Target, a putative bacterial acyl-carrier protein: MSQRFRPAVREFIAENFLFRADAEIADDQSLLESGVMDSTGVLELIAFLETSYGISIEDEEIIPQNLDSVDAMTNYLARKLPVAA

Starting binder, a nanobody (VHH): QVQLVESGGGLVQPGGSLRLSCAASGFYFGFFVMNWVRQPPGKGLEWVSAILLGGGTTYYADSVEGRFTIIRDNDKKMVYLQMTSLKTEDTAVYYCARVNIRSFMRRRGRADPEGQGTQVTVSS

The predicted pose of the binder on its target:
Amino acid sequence: MSQRFRPAVREFIAENFLFRADAEIADDQSLLESGVMDSTGVLELIAFLETSYGISIEDEEIIPQNLDSVDAMTNYLARKLPVAA
Amino acid sequence: QVQLVESGGGLVQPGGSLRLSCAASGFYFGFFVMNWVRQPPGKGLEWVSAILLGGGTTYYADSVEGRFTIIRDNDKKMVYLQMTSLKTEDTAVYYCARVNIRSFMRRRGRADPEGQGTQVTVSS
């Protein structure tokens, strides 16, 4: 489930938030507390998710449990885009 | 449970200075734009200032620009409003308020109080 999204999410973070070549981020690491992501970054992240996956992120969903780590985002996307039964 | 607790208000003379504090708990403080809003006697809420998630970008109402400074400390979950050159028209109950970054960018100046506020009175 979460592996459906993890490569694309990690690539986006690396390309848009990680400016040091040797920097790494764990899948459960806070993007805001680590300094990887800032105010503009949250907006870019929302736009990336909505555009790439065709979803609508509600204001109430703009919370760290959904967006503040690779794990959070991949789990959130799995909830928004369940595998069809 | 979300809590925003304002403090630091008081009685000051025109031209004086005062520093307000807002202690936040019960939510991920660093994920929100933080605002000061105020309610002058007998009037509605008036937006005063905002500070973005990282603390490097700030906005001010025209009436306070150059006199007030908003600061945040994400480690301590605190917002401050440093007020200088106070005027009688600055008399109000001051509240801090939170709003997500997308809502802030769509409707600046719209942040609802959640605490009791702190009274600032500027009077001779």
């Amino acid at each position: 489930m979460s592996q459906r999204f993890r490569p694309a999410v990690r690539e986006f973070i690396a390309e848009n938030f990680l400016f040091r070549a040797d920097a790494e981020i764990a899948d459960d690491q806070s993007l805001l507390e680590s300094g990887v992501m800032d105010s503009t970054g949250v907006l870019e992240l929302i736009a990336f998710l909505e555009t790439s996956y065709g979803i609508s992120i509600e204001d109430e969903e703009i919370i760290p449990q959904n967006l503040d780590s690779v794990d959070a985002m991949t789990n959130y996307l799995a909830r928004k885009l369940p595998v069809a039964a | 449970q979300v809590q925003l607790v304002e403090s630091g208000g008081g009685l000051v003379q025109p031209g004086g200075s005062l520093r307000l504090s807002c202690a936040a708990s019960g939510f991920y403080f660093g994920f929100f734009v933080m605002n000061w809003v105020r309610q002058p006697p007998g009037k509605g809420l008036e937006w005063v200032s905002a500070i973005l998630l990282g603390g490097g970008t700030t906005y001010y109402a025209d009436s306070v620009e150059g006199r007030f400074t908003i600061i945040r400390d994400n480690d301590k979950k605190m917002v401050y409003l440093q007020m200088t050159s106070l005027k009688t028209e600055d008399t109000a109950v001051y509240y801090c308020a939170r709003v997500n970054i997308r809502s802030f960018m769509r409707r600046r100046g719209r942040a609802d109080p959640e605490g009791q506020g702190t009274q600032v009175t500027v009077s001779s």

The site combines helices and loops of the target. Leu32, Val42, Leu43, Ile62, Ile63, Pro64 and Leu67 offer a hydrophobic surface, accompanied by polar Ser39 and Gln65 and acidic Glu50, Asp59 and Asp68. Residues are numbered sequentially along each chain, with no antibody numbering scheme.

All structures and outcomes here are computed predictions, untested by experiment. Each candidate carries one mutation in the binder and is compared with the parent, the best design up to that point. A mutation is carried forward only when its candidate becomes the parent.

## Candidate 1

I'm deciding whether to order the asparagine 100 to arginine variant. Should it bind better or worse than the parent?

Prediction: Neither; it is about the same. Asn100 rests against the target's Ile62, whereas arginine lies against Asp59 and Glu60 without a modelled salt bridge. Elsewhere, the binder's Arg102 gains contact with target Leu43, while its Phe31, Leu53 and Ile101 lose target Leu67, Leu32 and Val42, respectively. These changes may cancel out, and the parent stays.

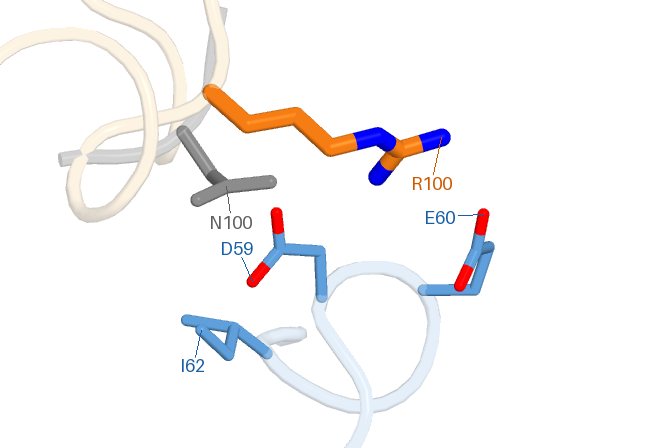
Asparagine 100 to arginine, with the old side chain in gray, the new in orange, and target Asp59, Glu60 and Ile62 in blue. Only one of the repeated predictions is pictured each time, with dashes for its possible hydrogen bonds; the discussion ignores those that don't recur across predictions.

## Candidate 2

Is isoleucine 101 to tyrosine predicted to strengthen or weaken binding?

Prediction: It weakens it. Ile101 sits against the target's Val42 and Leu43, a natural pairing of aliphatic side chains. Tyrosine cannot be placed reliably, but its long ring and polar tip may fit this helical surface poorly.

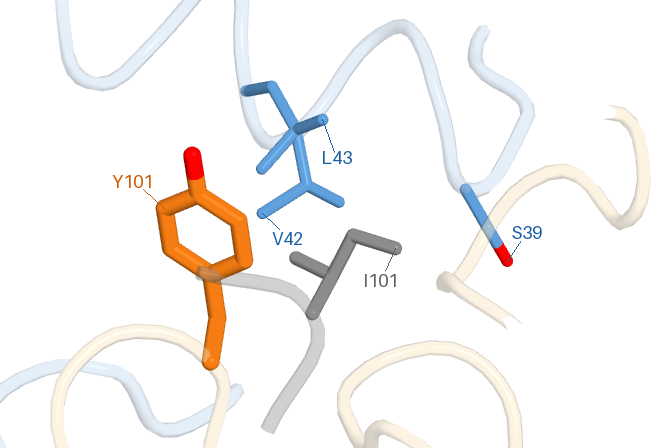
Isoleucine 101 to tyrosine, beside target Ser39, Val42 and Leu43.

## Candidate 3

What is the expected outcome of leucine 52 to tyrosine?

Prediction: Probably diminished binding. Leu52 touches the target's Ser39. Tyrosine could in principle hydrogen bond to a serine, but its position is uncertain, and the ring may need more room than is available.

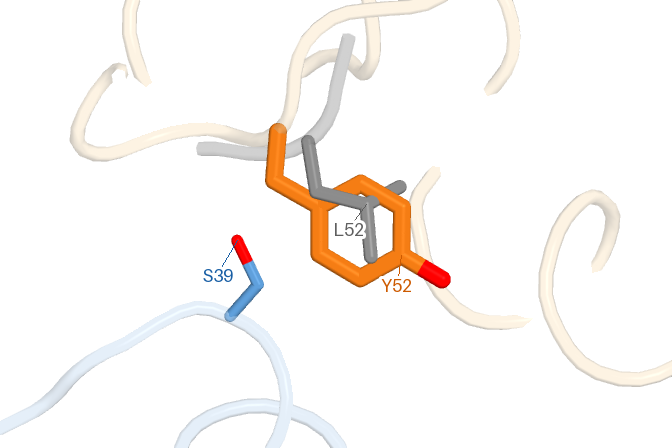
Leucine 52 to tyrosine, beside target Ser39.

## Candidate 4

Is leucine 52 to tryptophan likely to harm binding?

Prediction: Yes, it is likely harmful. Leucine's contact with target Ser39 gives way to no well-defined arrangement. Since tyrosine also does worse, a reasonable inference is that this position disfavors bulky aromatics.

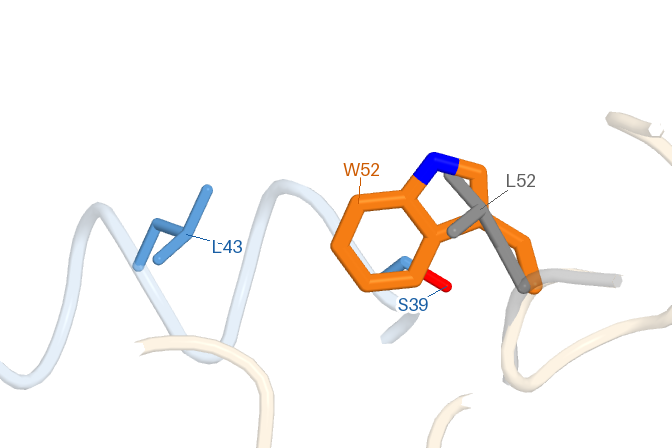
Leucine 52 to tryptophan, overlaid on the parent's pose, with target Ser39 and Leu43.

## Candidate 5

Would the asparagine 100 to serine variant bind less well than the parent?

Prediction: Yes, less well. Asn100 meets the target's Ile62, while serine's placement is unresolved. Arginine gives up Ile62 at no net cost but finds other partners, so serine may be too short to do either job.

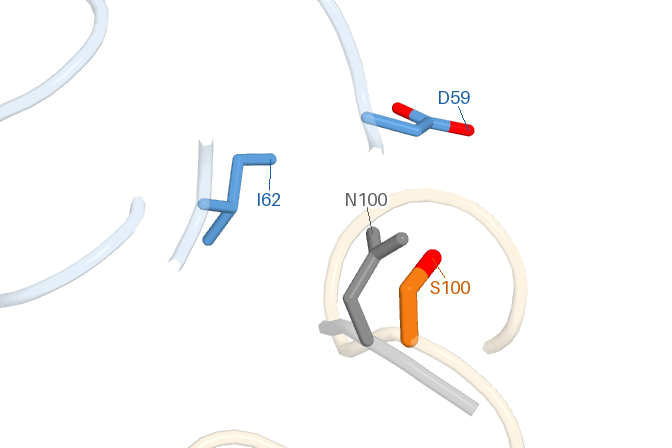
Asparagine 100 to serine, near target Asp59 and Ile62.

## Candidate 6

I only have budget for variants expected to improve binding. Does serine 103 to glycine qualify?

Prediction: It doesn't; binding is flat. Ser103 hydrogen bonds to the target's Asp59, and glycine has no hydroxyl to offer. This suggests that the side chain contributes little, although the variant's geometry is uncertain. The parent keeps serine.

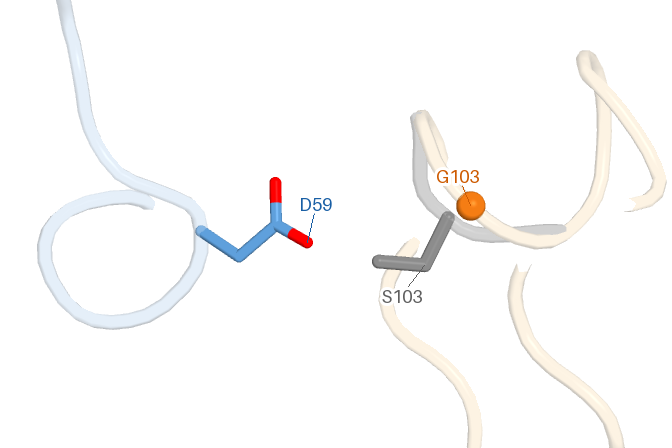
Serine 103 to glycine, beside target Asp59.

## Candidate 7

If I order the tyrosine 28 to aspartate variant, should I expect better or worse binding than the parent's?

Prediction: Far better. Tyr28 hydrogen bonds to the target's Ser30 and lies against Leu32, Glu33 and Pro64. Aspartate keeps only Pro64 of these and forms a hydrogen bond to Gln65. A short hydrogen-bond acceptor seems to suit this spot more than a large ring does, even though it touches less of the target. This candidate becomes the parent.

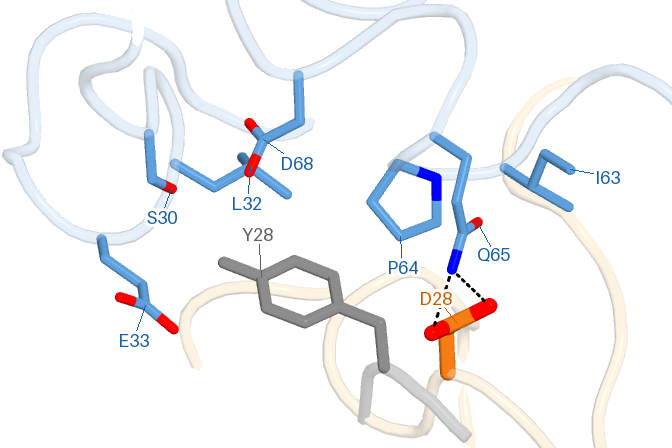
Tyrosine 28 to aspartate, with target residues including Ser30, Leu32, Glu33, Pro64 and Gln65.

## Candidate 8

Is arginine 102 to tyrosine expected to strengthen or weaken binding?

Prediction: It weakens it greatly. Arg102 forms salt bridges with the target's Glu50 and Asp59, hydrogen bonds to the backbone of Ile57 and leans on Ile62. Tyrosine has no dependable placement and, being neutral, cannot replace the charge pairing.

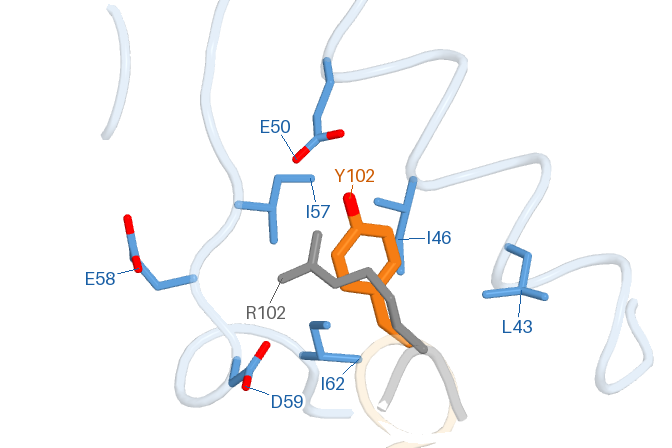
Arginine 102 to tyrosine, near target Glu50, Ile57, Asp59 and Ile62.

## Candidate 9

What should we expect from arginine 102 to leucine?

Prediction: Probably much diminished binding. Leucine might mimic arginine's hydrocarbon stem against target Ile62, though where it settles is unclear. Its side chain offers nothing to Glu50, Asp59 or the Ile57 backbone, which suggests that hydrophobic contact alone is insufficient here.

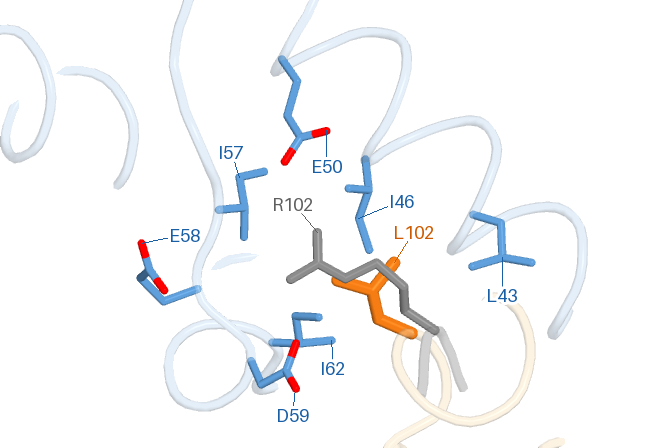
Arginine 102 to leucine, near target Glu50, Ile57, Asp59 and Ile62.

## Candidate 10

Is leucine 53 to histidine likely to be harmful to binding?

Prediction: Yes, likely very harmful. Leu53 nestles against the target's Leu32 and Ser39 and makes a backbone hydrogen bond to Ser39. Histidine's contacts cannot be assigned, but a flat, polar ring is plausibly a poor partner for Leu32.

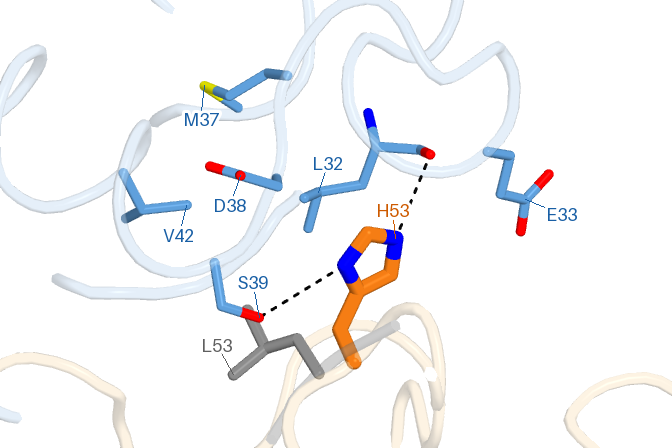
Leucine 53 to histidine, with target residues including Leu32, Asp38 and Ser39.

## Candidate 11

Would the arginine 102 to aspartate variant bind less well than the parent?

Prediction: Yes, far less well. The mutation puts a negative charge where arginine bridges the target's Glu50 and Asp59. No trustworthy arrangement emerges, but lost salt bridges and added repulsion are likely causes.

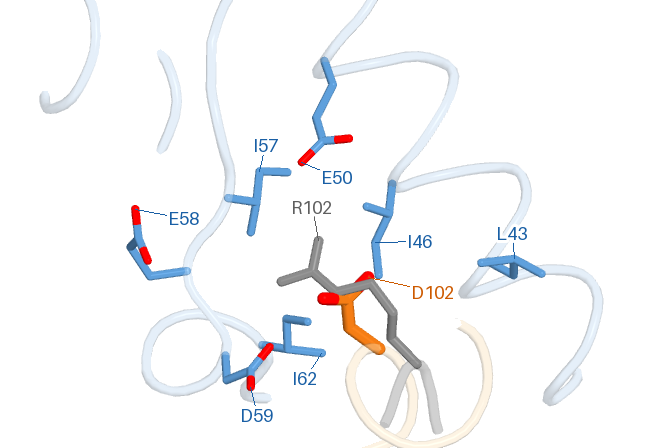
Arginine 102 to aspartate, near target Glu50, Glu58 and Asp59.

## Candidate 12

My budget covers only predicted improvements. Does leucine 53 to glutamine qualify?

Prediction: It doesn't; binding goes down. Glutamine keeps both the contact and the backbone hydrogen bond with target Ser39, and adds another hydrogen bond to that residue. However, it loses Leu32. The new polar interaction apparently does not repay the lost hydrophobic contact, perhaps because an amide must shed water to make it.

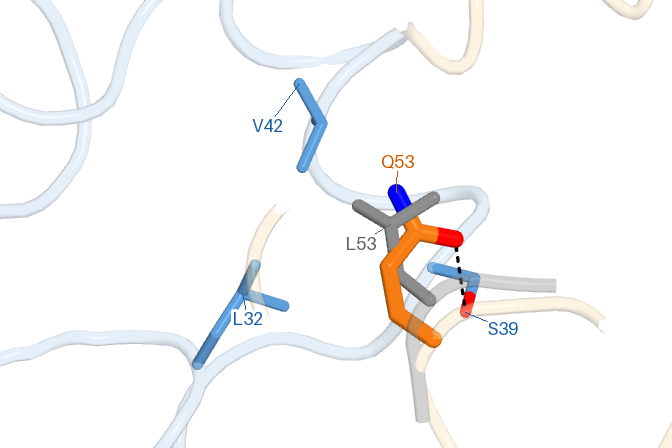
Leucine 53 to glutamine, beside target Leu32, Ser39 and Val42.

## Candidate 13

I'm considering the leucine 53 to valine variant. Should it bind better or worse than the parent?

Prediction: Far worse. Leucine reaches both Leu32 and Ser39 on the target, while valine's position is left in doubt. Valine is also hydrophobic but is shorter and branches next to the backbone, so reach and shape seem to matter as well.

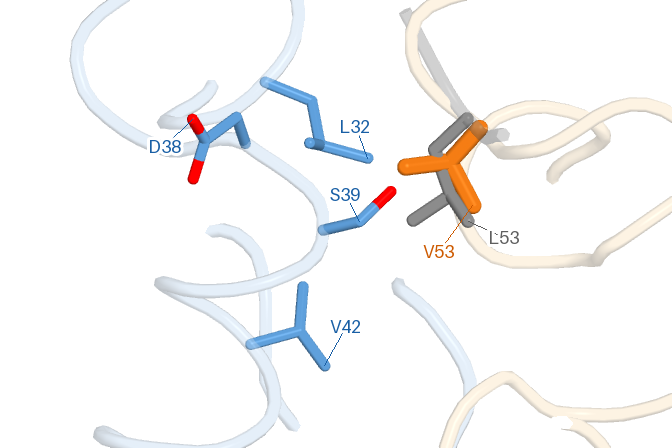
Leucine 53 to valine, beside target Leu32, Asp38, Ser39 and Val42.

## Candidate 14

Is phenylalanine 31 to methionine predicted to strengthen or weaken binding?

Prediction: It weakens it sharply. Phe31 sits among the target's Leu32, Val42, Ile62, Ile63, Pro64, Leu67 and Asp68, a mostly hydrophobic pocket. Methionine takes no clear position, and its slim, flexible chain probably fills the space less well than a rigid ring.

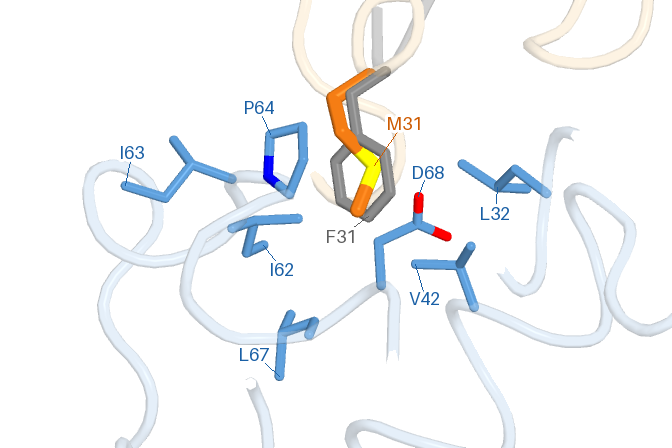
Phenylalanine 31 to methionine, among target Leu32, Val42, Ile62, Pro64 and Leu67.

## Candidate 15

What is the expected outcome of arginine 102 to isoleucine?

Prediction: Probably a large loss of binding. Isoleucine is not placed with any certainty, and its side chain cannot reproduce arginine's bonds to target Glu50, Asp59 and Ile57. Aromatic, aliphatic and acidic replacements all fare badly, pointing to a need for positive charge on a long side chain.

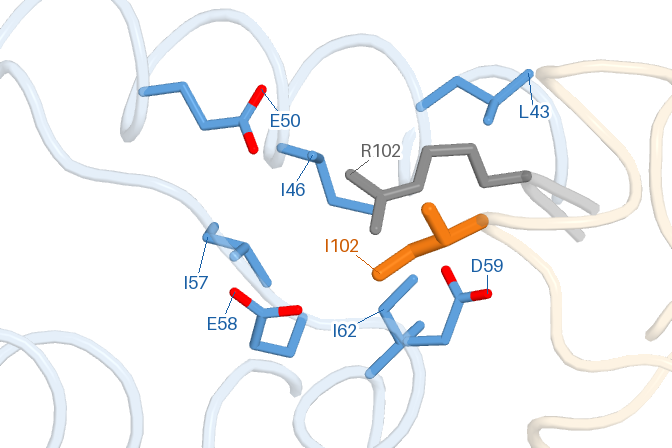
Arginine 102 to isoleucine, overlaid on the parent's pose, near target Glu50, Ile57, Asp59 and Ile62.

## Candidate 16

Is isoleucine 101 to asparagine likely to harm binding?

Prediction: Yes, and severely. In this parent, Ile101 contacts the target's Ser39, Val42 and Leu43. Asparagine, whose arrangement is unresolved, is similar in size but would bring a polar amide to a largely nonpolar patch. Together with the tyrosine result, this suggests a preference for a compact hydrophobic residue.

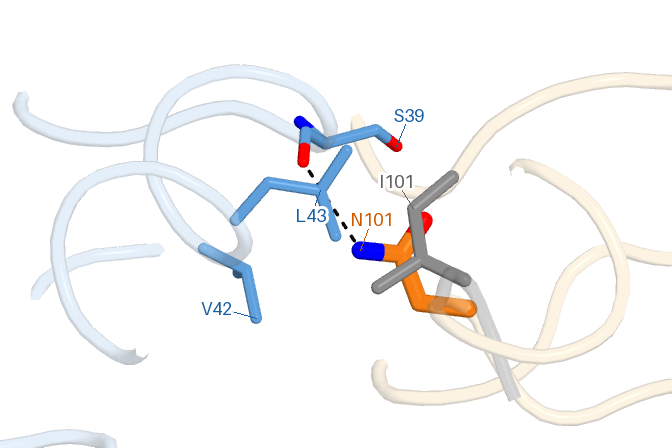
Isoleucine 101 to asparagine, beside target Ser39, Val42 and Leu43.

## Candidate 17

Would the glycine 54 to leucine variant bind less well than the parent?

Prediction: No, it would bind better. Gly54 only grazes the target's Ser39, whereas leucine reaches Leu32 and Asp38. The gain plausibly comes from covering more surface, particularly at hydrophobic Leu32, from a position that had no side chain. This candidate becomes the parent, carrying Asp28 and Leu54.

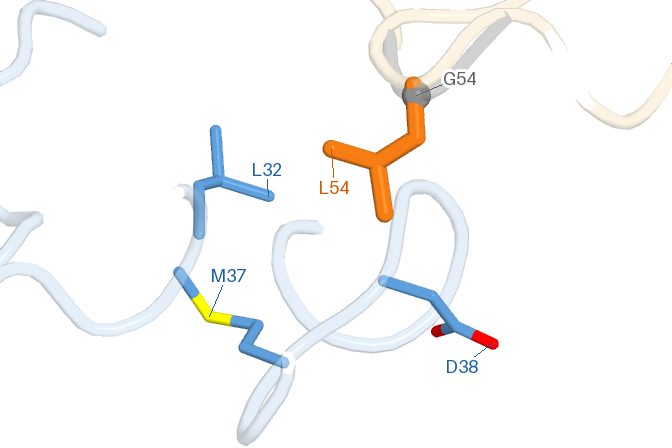
Glycine 54 to leucine, beside target Leu32, Met37 and Asp38.

## Candidate 18

I can pay only for variants predicted to bind better. Does aspartate 28 to leucine qualify?

Prediction: It doesn't; binding falls steeply. Asp28 touches the target's Pro64 and hydrogen bonds to Gln65. Leucine's placement is uncertain, and its side chain cannot make that bond. Aspartate outperforms both leucine and tyrosine, so small size and polarity together may be what counts.

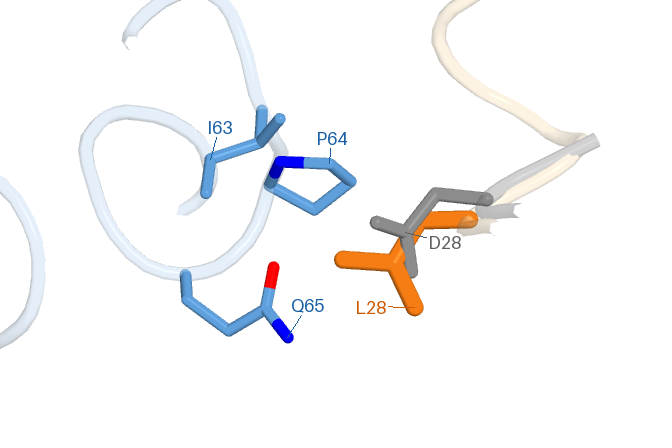
Aspartate 28 to leucine, beside target Ile63, Pro64 and Gln65.

## Candidate 19

I'm deciding whether to order the phenylalanine 31 to tryptophan variant. Should it bind better or worse than the parent?

Prediction: Better; binding improves. In this parent, Phe31 contacts the target's Leu32, Ile62, Ile63, Pro64, Leu67 and Asp68. Tryptophan keeps them all and adds Met37 and Val42. The larger ring system appears to fill the pocket more completely, consistent with the poor showing of slender methionine. This candidate becomes the parent.

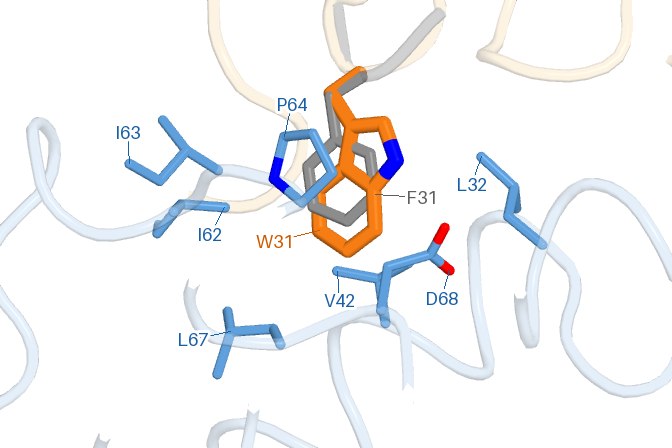
Phenylalanine 31 to tryptophan, among target Leu32, Val42, Ile62, Pro64 and Leu67.

## What this target wants

The best design overall is candidate 19, which combines tyrosine 28 to aspartate, glycine 54 to leucine and phenylalanine 31 to tryptophan. It is predicted to bind far better than the starting nanobody, and its interface is modelled with confidence.

Final sequence: QVQLVESGGGLVQPGGSLRLSCAASGFDFGWFVMNWVRQPPGKGLEWVSAILLLGGTTYYADSVEGRFTIIRDNDKKMVYLQMTSLKTEDTAVYYCARVNIRSFMRRRGRADPEGQGTQVTVSS

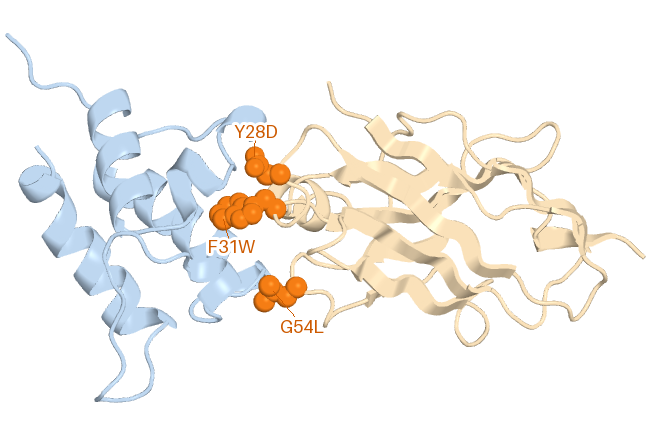
The final complex, with the target in pale blue, the binder in pale orange and the side chains that differ from the start as orange spheres.

The predictions favor a binder with two anchors. One is a large aromatic at position 31, preferably tryptophan, in the pocket around the target's Leu32, Val42, Ile62 and Leu67. The other is arginine at 102, pairing with target Glu50 and Asp59.

Around these, they favor leucines at binder positions 53 and 54 against target Leu32, isoleucine at 101 against target Val42 and Leu43, and aspartate at 28 to hydrogen bond with target Gln65. Binder position 103 tolerates glycine, and 100 tolerates arginine but not serine.

The same predictions argue against neutral or acidic replacements at 102, methionine at 31, polar or shorter residues at 53, bulky aromatics at 52, tyrosine or asparagine at 101, and leucine or tyrosine at 28.